Side-chain recognition in a nanobody modelled against a RelE/ParE toxin

The target is a RelE/ParE family toxin from a type II toxin-antitoxin system of Streptomyces, and the sequence used may represent one domain of it. The site is the face of a helix that mixes acidic and nonpolar side chains, together with the adjoining loop and a hydrophobic strand.

Target sequence: MNDQQAPDPEWAWEYGAEPDWVVGDLPKEGRAAAEEVARELVVLASLGQDPGEGADVTNPQGLRVIAIGSLMVWYQVIDYRKRVYVQRVTWLG

The binder is a nanobody of 113 residues. Both chains are numbered sequentially, with no antibody numbering scheme applied.

Starting nanobody: QVQLQESGGGLVQPGGSLRLSCAASGTIVSRSLMGWYRQAPGKERELVASIFSRGFLLYAESVEGRFTISRDNVKNTLYLQMNSLKPEDTAMYYCRDFRYNSWGQGTQVTVSS

The two are predicted to dock like this:
């Protein structure tokens, strides 16, 4: 068997539940801001970096939060799936 | 077509300060995920500081409290203010635009007595 490089699935983000449950009551600019943050979290997660708080750095599956201005994004980084899951968003706009 | 040009490196004594600049074209620094990396001889390149498009700042533990990343929208330039420099900060410093995976050519920082 060729000892091929392990597949390198592209890191991505997804909502952790139905999008309407997570961001459905946000205005369009709030949802756009959350998704922009999610994309940047993916980039950093792919490099082994996670700026969120509340996280146990030895447990990469723990829930984390990042707050930027009026936006809070609650997320999980699931390394073996190469995914950032956005679980909750608050927008105080 | 993104071009990044670092400057501001040099020789400095321990405890000194330097401010690095990264002038950019082909990208808008104030709307981009940007970062500073460094590479010491014989070591792997490491992320030192980054700034999210919306302004959140992230630092490596080894530089937190001593280094400050910032940006100037008018000059389209990313900065790294480095204070309380130590010999272990000696490295080539690079700026990076993560979206386009673009790097500058680097600027050398040498901290020695």
């Amino acid at each position: 068997m060729n000892d091929q490089q392990a597949p390198d699935p592209e890191w991505a983000w997804e909502y952790g539940a139905e999008p309407d449950w997570v961001v459905g009551d946000l205005p369009k600019e709030g949802r756009a801001a959350a998704e922009e943050v999610a994309r940047e979290l993916v980039v950093l997660a792919s490099l082994g970096q996670d700026p969120g708080e509340g996280a146990d750095v030895t447990n990469p599956q723990g829930l984390r939060v990042i707050a930027i201005g009026s936006l809070m994004v609650w997320y999980q980084v699931i390394d073996y799936r190469k995914r950032v899951y956005v679980q909750r968003v608050t927008w105080l706009g | 077509q993104v071009q990044l040009q670092e400057s501001g490196g040099g020789l400095v004594q321990p405890g000194g300060s330097l401010r690095l600049s990264c002038a950019a074209s082909g990208t808008i620094v104030s709307r981009s995920l940007m970062g500073w990396y460094r590479q010491a001889p014989g070591k792997e390149r490491e992320l030192v500081a980054s700034i999210f498009s919306r302004g959140f700042l992230l630092y490596a533990e080894s530089v937190e409290g001593r280094f400050t990343i910032s940006r100037d929208n008018v000059k389209n330039t990313l900065y790294l203010q480095m204070n309380s420099l130590k010999p272990e900060d000696t490295a080539m410093y690079y700026c990076r635009d993560f979206r386009y995976n673009s790097w500058g050519q680097g600027t050398q920082v040498t901290v020695s007595s």

All structures, contacts and outcomes described here are computed, and none comes from an experiment.

In the starting model, the nanobody's CDR2 loop does most of the touching. Its F52, F56 and L58 lie on largely nonpolar target surface, while S53 and R54 meet the glutamates of the helix. L33 in CDR1, L47 in the framework and F98 in CDR3 complete the interface. Each variant carries one substitution and is compared with the working design, the best found up to that point, which at first is the starting nanobody.

F52P, in CDR2, is strongly disfavored by the calculation. The nanobody's F52 rests against target E40, L41, L44, P51 and I66, bridging helix, loop and strand. With proline there, the model finds no reliable placement for the nanobody. Proline is too short to span that surface and also restricts the backbone, and either property could be responsible.

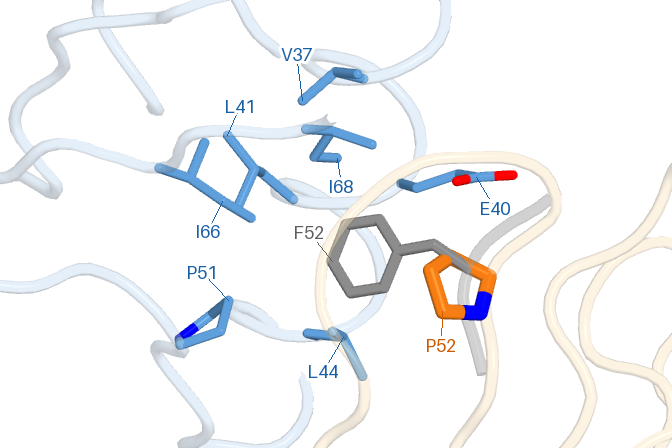
F52P laid onto the earlier design's pose near target E40, L41, L44, P51 and I66, with the old side chain gray, the new one orange and target residues blue. The close-ups each come from a single predicted structure, whose polar contacts are dashed; only those that persist from model to model count as bonds in the text.

The calculation also strongly disfavors S53T, at the next position. S53 hydrogen-bonds to target E36 and E40, and its backbone makes a further bond to E40. The variant has no dependable pose. Threonine keeps the hydroxyl, so the likely difficulty is its added methyl group, which could crowd the glutamates or turn the hydroxyl away from them.

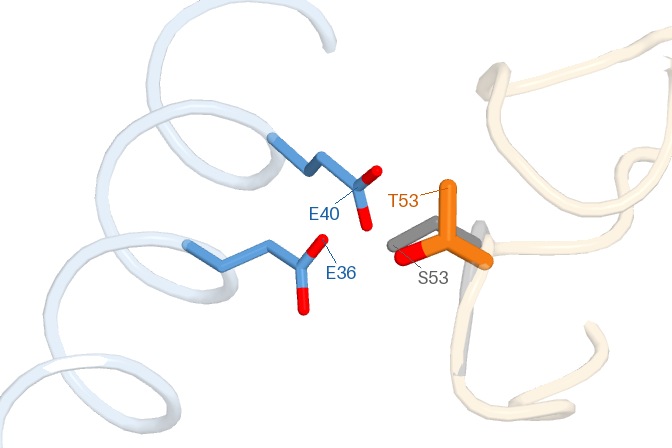
S53T superimposed on the earlier design's pose, beside target E36 and E40.

R54S, also in CDR2, is heavily disfavored. The arginine forms a salt bridge with target E36 and lies against A33 and I68, using both its charged tip and its long stem. Serine has neither feature, and their loss plausibly explains why the modelled complex becomes uncertain.

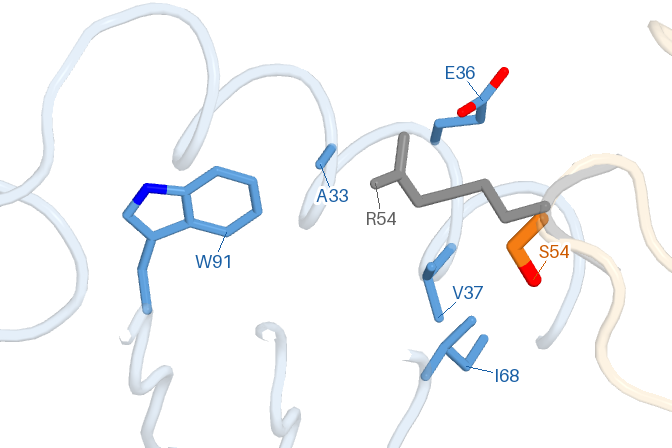
R54S placed on the earlier design's pose, with target A33, E36, V37, I68 and W91.

In CDR1, L33D is disfavored by a wide margin. The nanobody's leucine sits against target E40 and V43, whereas the aspartate variant cannot be positioned with confidence. The substitution removes a nonpolar contact and would bring a negative charge close to E40, so poorer packing and repulsion may both contribute.

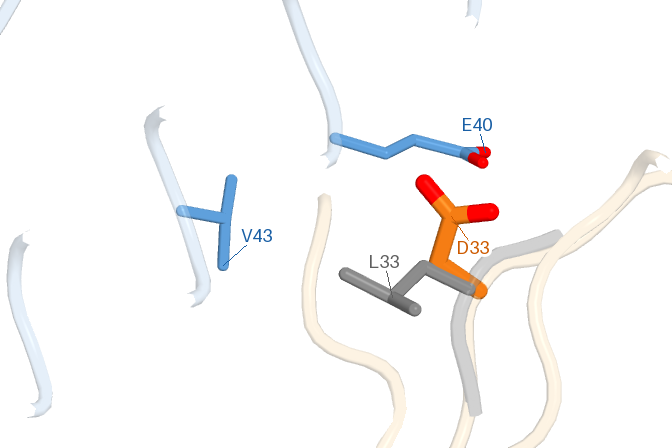
L33D overlaid on the earlier design's pose, next to target E40 and V43.

N101D, in CDR3, is strongly disfavored by the calculation. N101 has no consistent contact with the target in the starting model, yet the variant loses a well-defined pose. The contacts do not explain this. Added negative charge may suit an acidic target poorly, but that is conjecture.

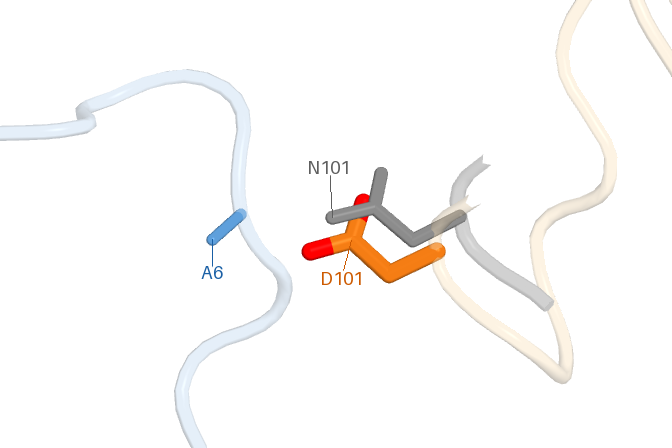
N101D shown with target A6.

The calculation favors F98Y, also in CDR3. The phenylalanine touches target V43 and L47, and tyrosine keeps these contacts while also reaching L44. The gain may come from a ring that covers more of the helix's nonpolar face. F98Y is carried into the working design.

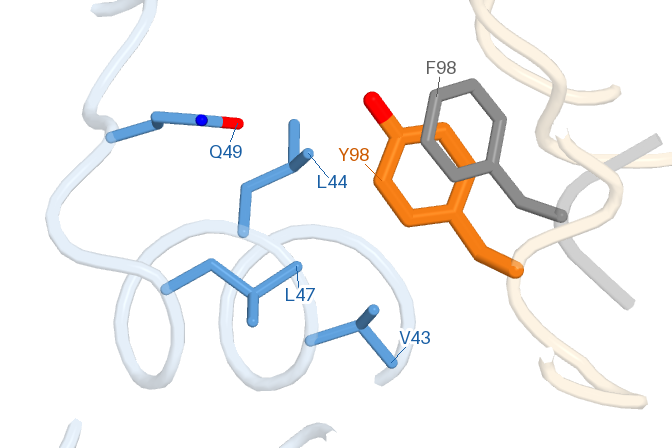
F98Y shown with target V43, L44, L47 and Q49.

S53T, now made alongside Y98, is again strongly disfavored. The serine's hydrogen bonds to target E36 and E40 give way to a complex with no trustworthy pose. The same result in a different background suggests a local requirement for a small, unbranched side chain.

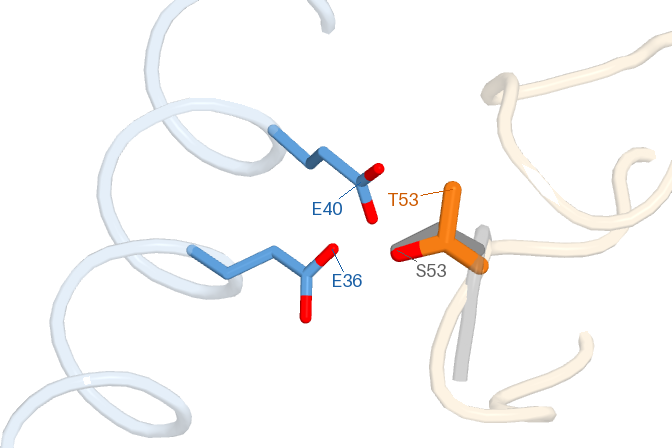
S53T in the Y98 background, laid onto the earlier design's pose by target E36 and E40.

F52Y is sharply disfavored by the calculation. In place of the phenylalanine's packing among target E40, L41, L44, P51 and I66, the model offers no settled arrangement. The added hydroxyl probably lacks room or a partner among these mostly nonpolar groups. The same chemical change is favored at nanobody position 98, which shows how much a substitution depends on its surroundings.

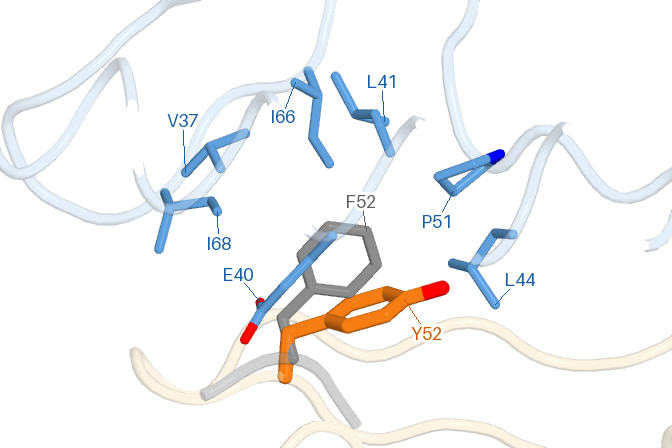
F52Y set onto the earlier design's pose, among target V37, E40, L41, L44, P51, I66 and I68.

L58Q, in CDR2, is favored by the calculation. Glutamine lies against target P51 just as leucine does, and the new contact appears elsewhere, as a hydrogen bond from the nanobody's Y98 to target Q49. A polar amide may suit this loop, which carries Q49 and D50, and help it settle against the tyrosine. The working design now holds Q58 and Y98.

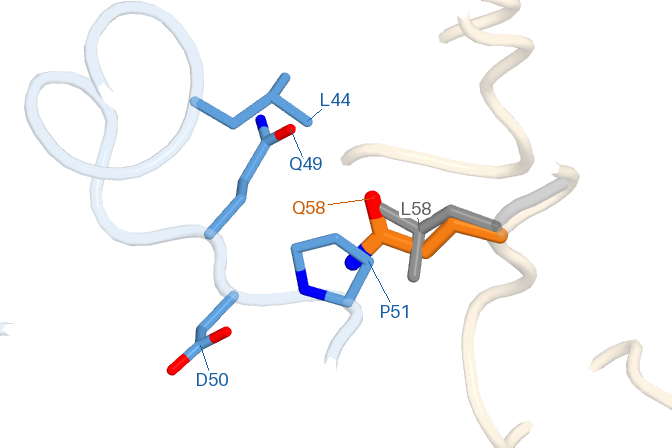
L58Q shown with target L44, Q49, D50 and P51.

The calculation disfavors R96K, in CDR3. In the working design, R96 hydrogen-bonds to the backbone of target Q5, and lysine does the same. The nanobody even gains contacts with the target's N-terminal segment: N101 bonds to D3 and touches P7, and W103 meets Q5. However, the bond between Y98 and target Q49 disappears. One reading is that lysine shifts CDR3, and that the new contacts on a probably mobile terminus do not repay the loss.

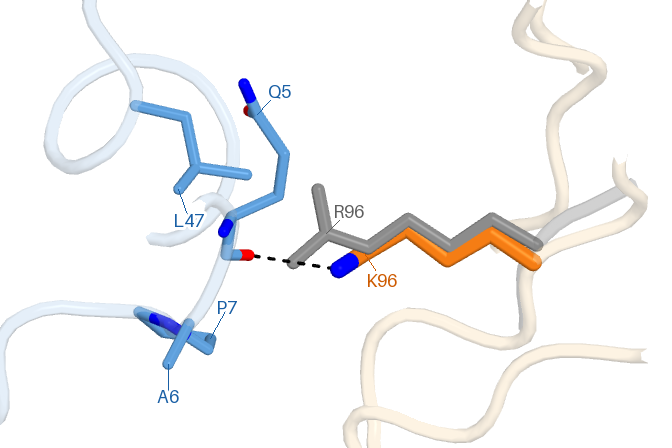
R96K shown with target Q5, A6, P7 and L47.

F52M is strongly favored by the calculation. Methionine keeps the phenylalanine's contacts with target L44 and I66, gives up E40, L41 and P51, and reaches V37. Elsewhere, the nanobody's N101 comes to rest on target P7. The improvement with a narrower set of partners suggests that fit matters more than coverage here, since a flexible nonpolar chain can follow a surface that a rigid ring cannot. M52 joins Q58 and Y98 in the working design.

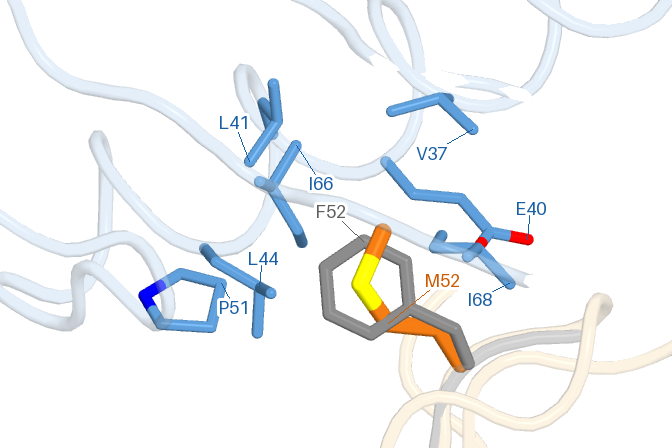
F52M shown among target V37, E40, L41, L44, P51, I66 and I68.

R54S, repeated in this background, is disfavored, though less severely than before. The complex keeps a defined pose. Serine still touches target I68 but loses the arginine's packing against A33 and E36 and its salt bridge with E36, while the nanobody's M52 picks up contact with E40. The substitutions adopted since the earlier attempt may together cushion the loss, but arginine remains the preferred residue.

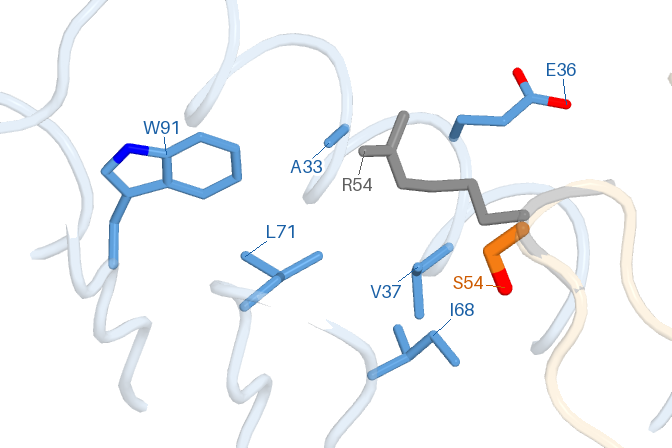
R54S shown with target A33, E36, V37, I68, L71 and W91.

Q58A is disfavored by the calculation. In the current working design, Q58 hydrogen-bonds to target Q49 and packs against both Q49 and P51. Alanine retains only the contact with P51. Since leucine also touches P51 and also ranks below glutamine, the advantage at this position probably lies in the amide.

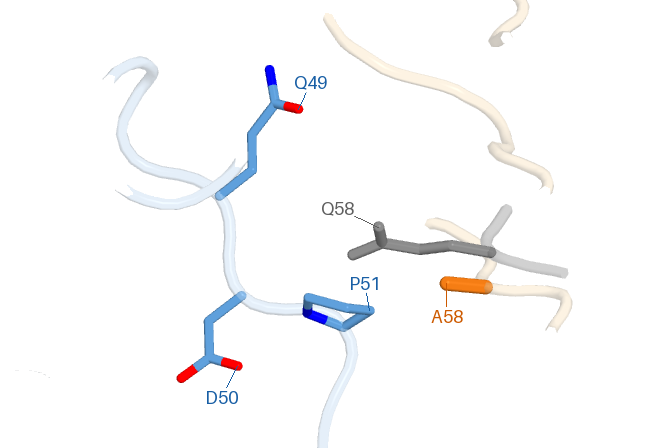
Q58A shown beside target Q49, D50 and P51.

The calculation has no clear preference for or against F56L, in CDR2. Leucine meets the same target residues as phenylalanine, namely P51, I66 and I68. This patch appears to need nonpolar bulk without requiring an aromatic ring. With nothing gained, the working design keeps F56.

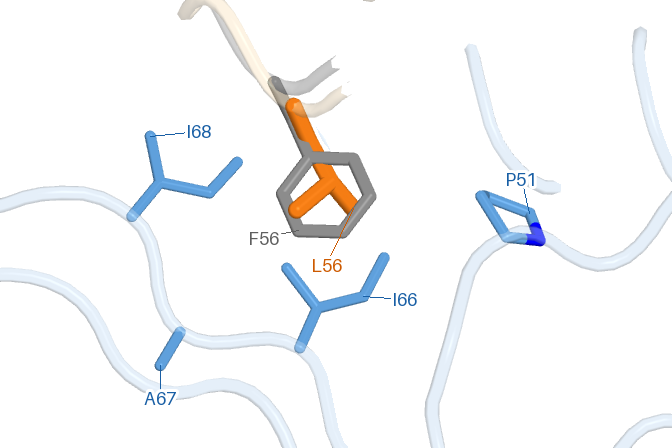
F56L shown with target P51, I66, A67 and I68.

R96Y is disfavored by the calculation. The arginine's hydrogen bond to the backbone of target Q5 is lost, and tyrosine only grazes Q5 and P7. The bond from the nanobody's Y98 to target Q49 vanishes too, as it does with lysine. That shared loss suggests that arginine helps hold CDR3 in place, a role that positive charge or bulk alone does not fill.

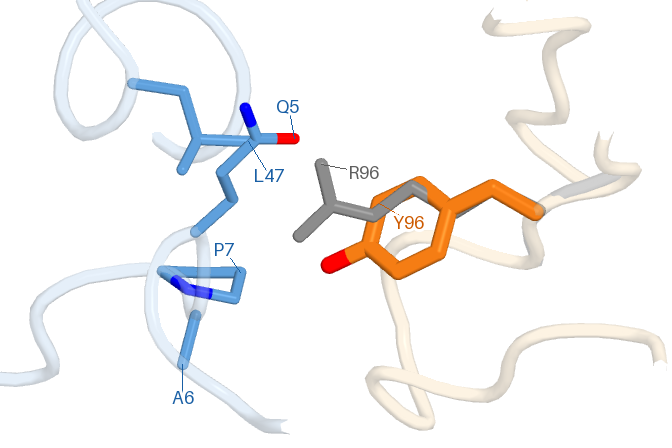
R96Y shown with target Q5, A6, P7 and L47.

M52H is very much disfavored. Methionine nestles against target V37, L44 and I66, while the histidine variant has no credible pose. As with tyrosine, a rigid ring bearing polar atoms seems ill matched to this hydrophobic hollow.

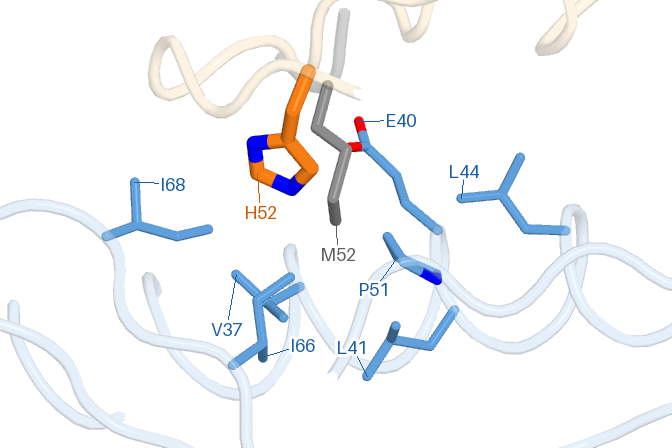
M52H laid onto the earlier design's pose, among target V37, E40, L41, L44, P51, I66 and I68.

The best design overall carries F52M, L58Q and F98Y. The calculation strongly favors it over the starting nanobody and predicts its interface with confidence, although whether it really binds is unknown.

Final nanobody: QVQLQESGGGLVQPGGSLRLSCAASGTIVSRSLMGWYRQAPGKERELVASIMSRGFLQYAESVEGRFTISRDNVKNTLYLQMNSLKPEDTAMYYCRDYRYNSWGQGTQVTVSS

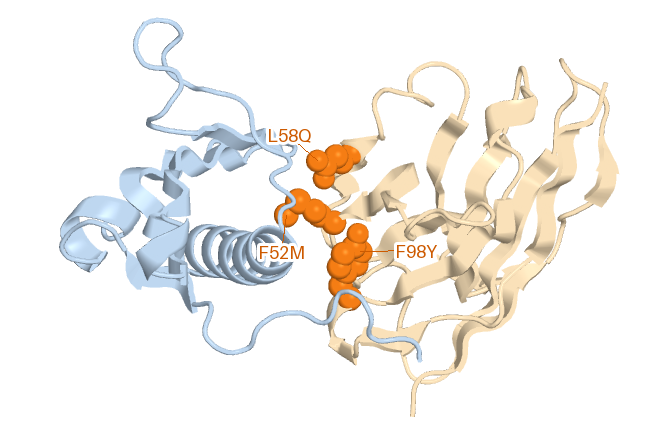
The whole final complex, with the target pale blue, the nanobody pale orange and the side chains that differ from the start as orange spheres.

On this target, the predictions favor a nonpolar center flanked by specific polar contacts. At the center, nanobody position 52 does best with flexible methionine against target V37, L44 and I66. Position 56 accepts phenylalanine or leucine over P51, I66 and I68, and leucine at position 33 covers the helix at E40, V43 and L44. On the acidic flank, the model prefers a small serine at position 53, bonded to E36 and E40, and an arginine at position 54, paired with E36.

On the other flank, target Q49 is a hub for hydrogen bonds, engaging the nanobody's S50, Q58 and Y98 in the final model. Glutamine is preferred at position 58, and tyrosine at position 98, where the ring also covers target V43, L44 and L47. Arginine at position 96 bonds to the backbone of Q5 and is favored over both lysine and tyrosine. The predictions argue against proline or a polar ring at position 52, threonine at 53, short side chains at 54 and 58, and aspartate at 33 or 101.